Interviewer: The target is flavodoxin, with this sequence: MKNAILVVYYSWSGNTRKIAEIVAHKTGGTLFEIEPVQPYTTDYRAAVIRAKEEIKADFRPELKAMPEISSYKVVFLGTPIWWHTMAPPLATFIERFNLNGKTIVPFHTHGGGGVGTFEKDIARMCRNSTVKKGFGVYNSGGSEILAMIDSWLNSVGLQYKK

The starting design is an 86-residue minibinder: MEKLEKLAEKKIKEFSERAPSLSDAEIEYLKSKMEDAAKSGDNEALVIAAVALIAIDPEEAMRYVDRIEDEKIRELAERFLRRFFN

How does it sit?

Designer: The structures and binding effects discussed here are all inferred by computation, not observed. The binder's fourth helix lays Pro58, Glu59 and Met62 against a target helix bearing Arg45, Val48, Ile49 and Lys52, while binder Asp66 and Glu78 form salt bridges with Arg45. From the fifth helix, Leu81 and Arg82 meet target Tyr44, and Arg83 and Phe84 meet nearby target loops. Phe85 and Asn86 follow in a short tail.

Interviewer: What does Phe85 to Glu do?

Designer: Computed binding goes down sharply, and no reliable pose emerges. Phe85 nestles among target Trp12, Tyr44, Ala47, Val48, Ala51 and Trp82. That aromatic, greasy pocket probably needs filling and offers little to compensate a buried charge. The starting design remains the running best.

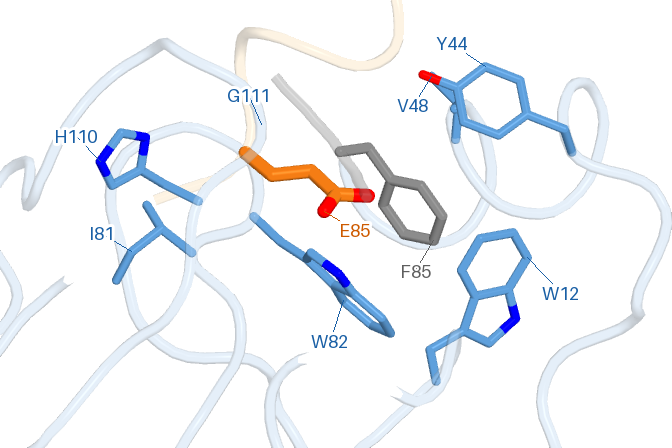
Phe85 to Glu laid onto the earlier pose, with the old side chain gray, the new one orange, and target residues including Trp12, Tyr44 and Trp82 blue. Throughout, dashed lines are the polar contacts of just the one model drawn; the discussion ignores those that don't recur across predictions.

Interviewer: And Leu81 to Asn?

Designer: Predicted binding is essentially unchanged. Asn keeps the backbone hydrogen bond to target Tyr44 but gives up leucine's packing against it, so that packing seems dispensable here. Leu stays.

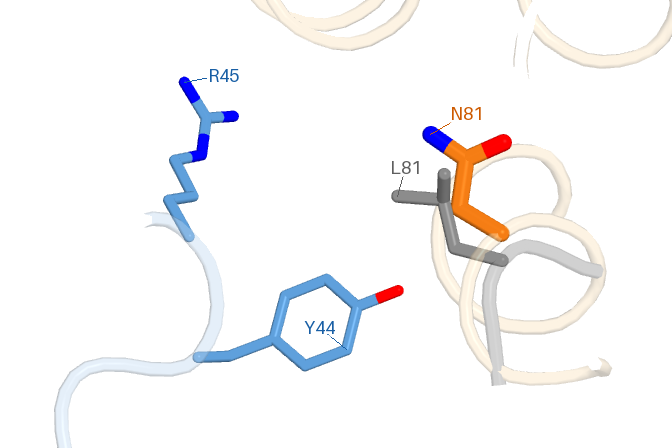
Leu81 to Asn beside target Tyr44 and Arg45.

Interviewer: What about Pro58 to Asp with Met62 to Asp?

Designer: The mutant comes out behind in the prediction, without a dependable pose. Pro58 normally touches target Lys52 and Trp83, and Met62 covers Arg45, Val48 and Ile49. Two carboxylates probably suit this largely nonpolar surface poorly, though the pair cannot apportion blame.

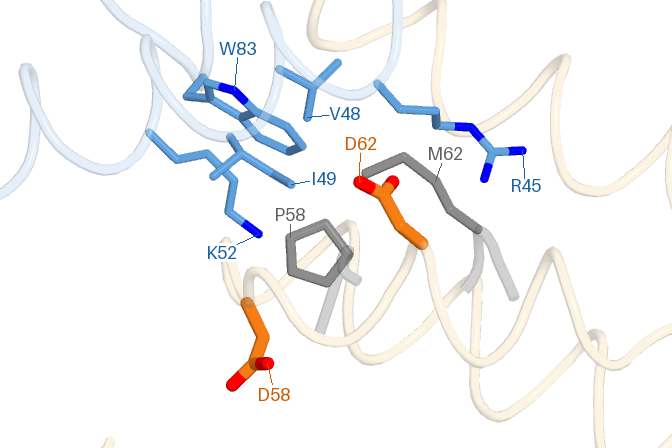
Pro58 to Asp and Met62 to Asp near target Arg45, Val48, Ile49, Lys52 and Trp83.

Interviewer: Ile56 to Val with Phe84 to Leu?

Designer: This is predicted to impair binding. Either residue at binder position 56 only grazes target Lys52. Leu84 keeps the backbone-to-backbone hydrogen bond with target Trp83 but loses the ring's packing against Trp83 and His84. That loss could matter, but neither edit is isolated.

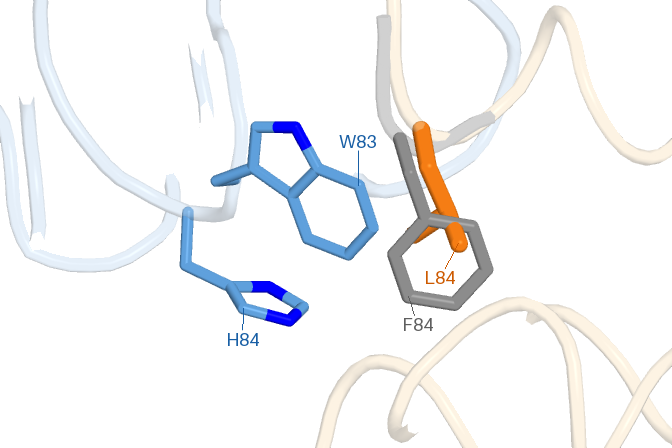
Phe84 to Leu beside target Trp83 and His84.

Interviewer: How does Pro58 to Asp fare alone?

Designer: Computed binding goes down. Asp loses target Trp83 and merely brushes Lys52, forming no salt bridge, and binder Glu59 leaves target Ile49. Binder Leu81 gains contact with Trp83, and Arg83 a backbone hydrogen bond with target Gly113, but these apparently cannot replace proline's snug fit.

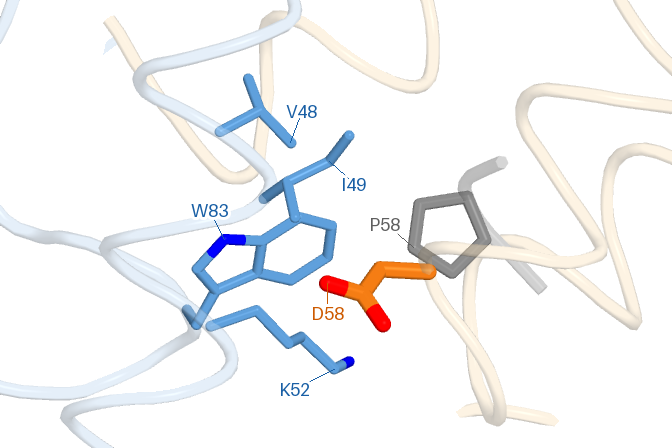
Pro58 to Asp near target Val48, Ile49, Lys52 and Trp83.

Interviewer: And Met62 to Val?

Designer: It comes out behind in the prediction. Val still touches target Arg45 and Val48 but no longer reaches Ile49, and binder Glu59 ends up near the like charge of target Glu53. Being hydrophobic seems insufficient here without reach.

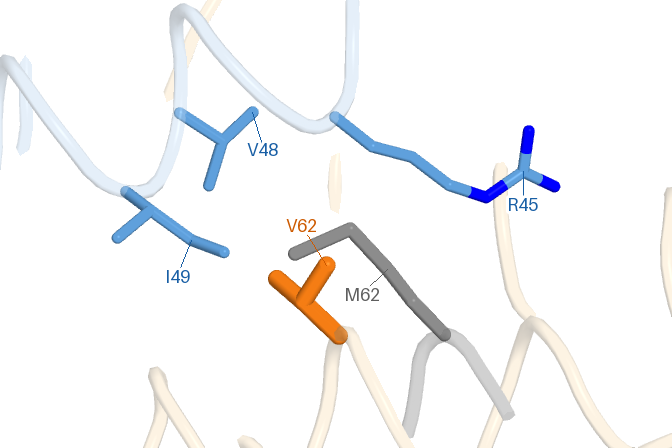
Met62 to Val facing target Arg45, Val48 and Ile49.

Interviewer: What happens with Phe84 to Val?

Designer: Computed binding holds about level. Val loses target His84 but retains both the backbone hydrogen bond and the packing with Trp83. Since Leu lacked that packing, Trp83 may be the partner that matters. The edit is not kept.

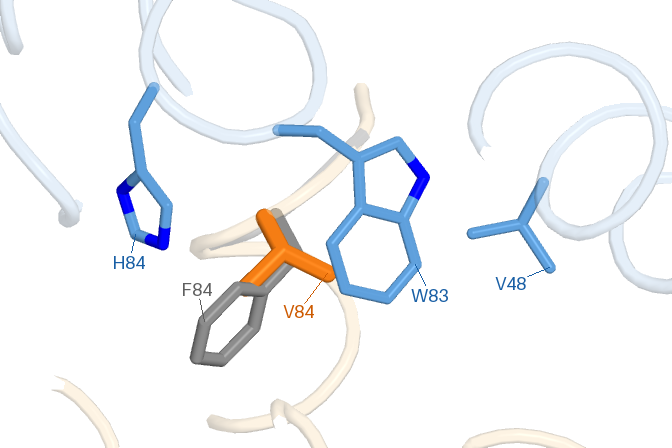
Phe84 to Val near target Val48, Trp83 and His84.

Interviewer: Met62 to Val together with Arg83 to Glu?

Designer: The pair is predicted to impair binding severely, leaving no trustworthy pose. Val62 alone did less harm, which suggests that Glu83 adds to the damage. Binder Arg83 lies against target Gly112, and an acid may be unwelcome beside that glycine-rich loop.

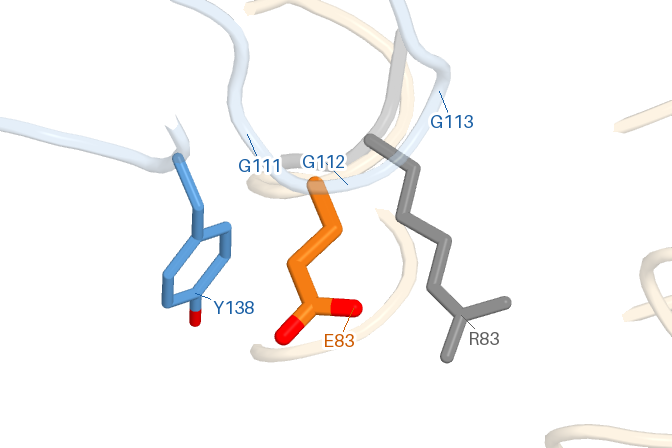
Arg83 to Glu laid onto the earlier pose, near target Gly111, Gly112, Gly113 and Tyr138.

Interviewer: What about Pro58 to Trp?

Designer: Computed binding goes down. Trp keeps target Trp83 and reaches Tyr44 and Val48, but loses Lys52. Both it and Asp give up close packing with Lys52, so proline's compact shape may count for more than added surface.

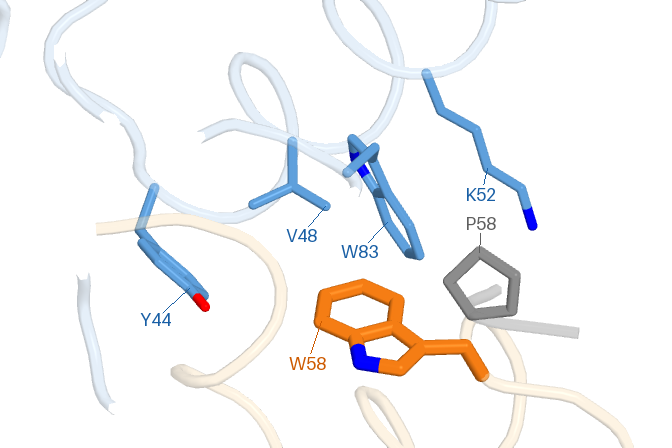
Pro58 to Trp among target Tyr44, Val48, Lys52 and Trp83.

Interviewer: Pro58 to Gly with Arg82 to Leu?

Designer: This mutant comes out far behind in the prediction, with its placement uncertain. Gly removes the ring that meets target Lys52 and Trp83 and may loosen the helix, while Leu replaces a residue resting against target Tyr44. Either could contribute.

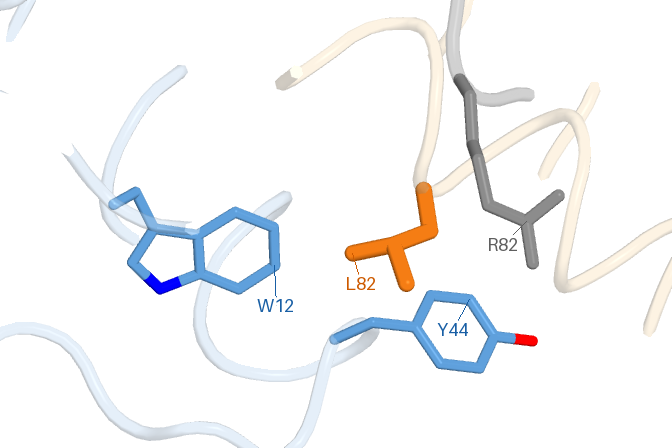
Arg82 to Leu near target Trp12 and Tyr44.

Interviewer: And Arg83 to Gln?

Designer: The prediction shows no real change. Gln lies against target Gly112 as Arg does, so a positive charge appears unnecessary there. The running best is still the starting design.

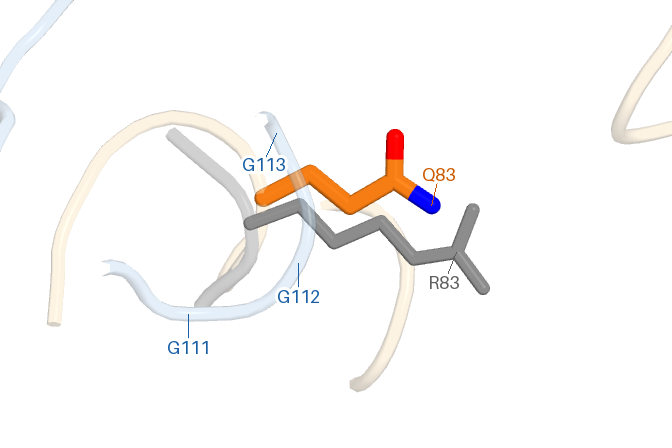
Arg83 to Gln beside target Gly111, Gly112 and Gly113.

Interviewer: What does Met62 to Phe do?

Designer: It is predicted to improve binding. Phe keeps target Arg45, Val48 and Ile49 and adds Tyr44, while binder Pro58 gains contact with Ile49. A broad ring plausibly covers the patch that valine could not span. This mutant becomes the running best.

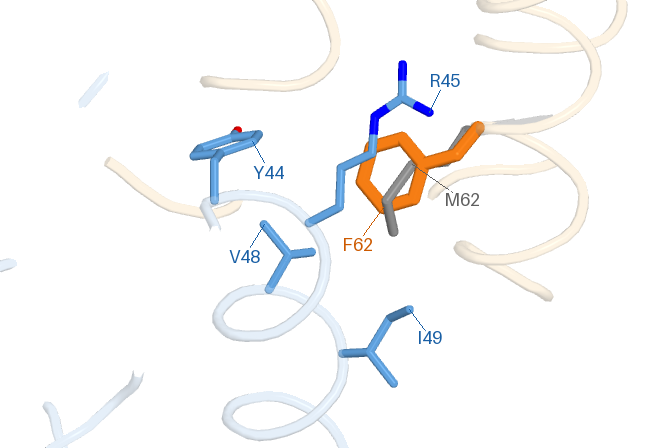
Met62 to Phe against target Tyr44, Arg45, Val48 and Ile49.

Interviewer: On that background, Arg83 to Met?

Designer: Computed binding goes down. Met touches target Gly113 as well as Gly112, and contacts appear elsewhere, including a backbone hydrogen bond from binder Ala55 to target Lys52. However, binder Pro58 loses Ile49 and Phe62 loses Tyr44. The contacts give no clear explanation, though with Gln tolerated, this position may prefer a polar tip.

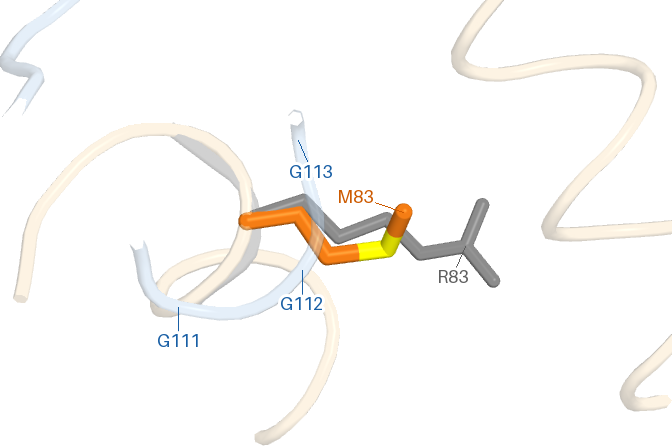
Arg83 to Met beside target Gly111, Gly112 and Gly113.

Interviewer: Phe62 to Glu with Val65 to Trp?

Designer: Together they come out far behind in the prediction, and no credible pose is found. Glu puts a charge where the ring covered target Val48 and Ile49. Trp adds bulk where Val only skimmed target Arg45 and might crowd it. Their effects cannot be separated.

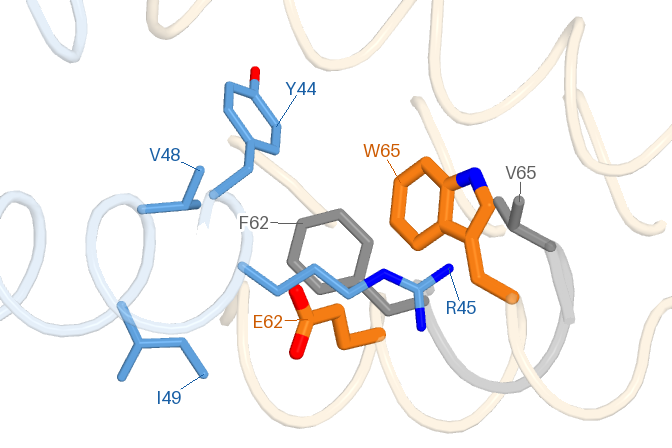
Phe62 to Glu and Val65 to Trp near target Tyr44, Arg45, Val48 and Ile49.

Interviewer: Val65 to Ile with Arg82 to Ala?

Designer: Computed binding goes up. Ile65, like Val, hardly meets target Arg45. Ala82 trades arginine's packing against target Tyr44 for glancing contact with Tyr44, Gly111 and Gly112. Binder Leu81 now rests against Tyr44, while Phe62 leaves it. These shifts don't clearly explain the gain. Alanine's liking for helices might help, but neither edit can take the credit alone. Both join Phe62 in the running best.

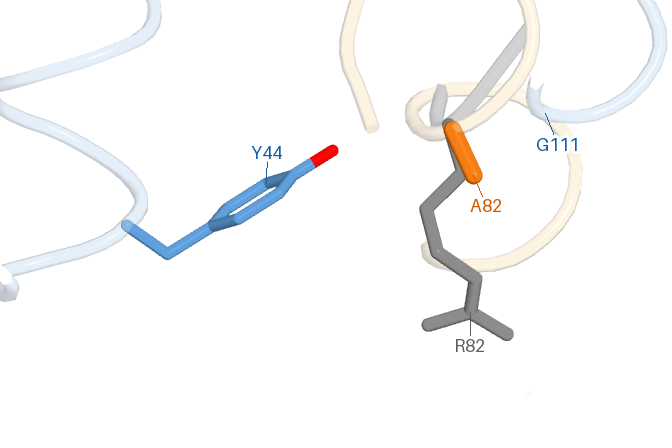
Arg82 to Ala near target Tyr44 and Gly111.

Interviewer: And Ile56 to Val with Phe84 to Val?

Designer: The mutant comes out roughly even in the prediction and is not kept. Val56 still just grazes target Lys52, and Val84 again loses His84 while holding both its interactions with Trp83. That points toward Leu84 as the earlier pair's problem, although the background differs.

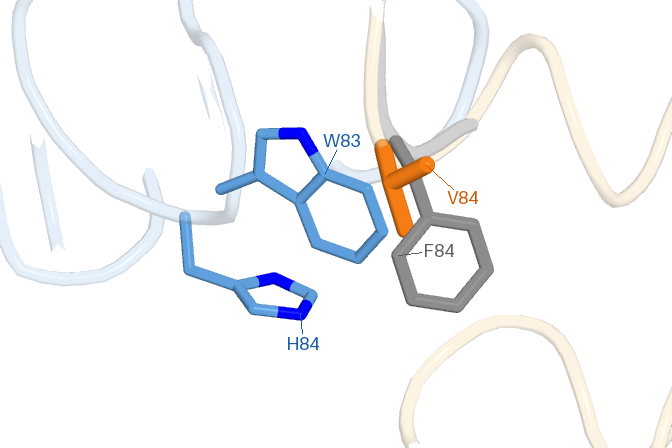
Phe84 to Val beside target Trp83 and His84.

Interviewer: Which design is best overall?

Designer: The one carrying Met62 to Phe, Val65 to Ile and Arg82 to Ala. It comes out far ahead of the start in the prediction, with a confidently modelled interface. Its sequence is: MEKLEKLAEKKIKEFSERAPSLSDAEIEYLKSKMEDAAKSGDNEALVIAAVALIAIDPEEAFRYIDRIEDEKIRELAERFLARFFN

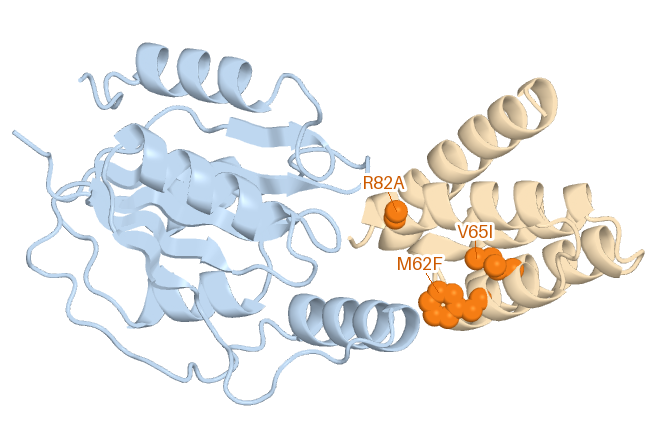
The final complex, with the target pale blue, the binder pale orange and the side chains that differ from the start as orange spheres.

Interviewer: What does this target want from a binder?

Designer: The predictions favor Phe85 in the pocket lined by target Trp12, Tyr44 and Trp82, a broad hydrophobic ring at binder position 62 over Val48 and Ile49, and compact Pro58 against Lys52 and Trp83. At binder position 84, Phe or Val serves, each pairing a backbone hydrogen bond with packing against target Trp83. Position 83 accepts polar Arg or Gln, 81 tolerates Asn, and Ile65 and Ala82 are favored as a pair. Binder Asp66's salt bridge to target Arg45 and Asn86's hydrogen bond to target Asn139 persist, though neither is tested by an edit.

The predictions argue against acids at binder positions 85 and 58, Trp at 58, short Val at 62 and Met at 83. Acids at 62 and 83, and Leu at 84, also look unfavorable, but that evidence comes only from paired edits.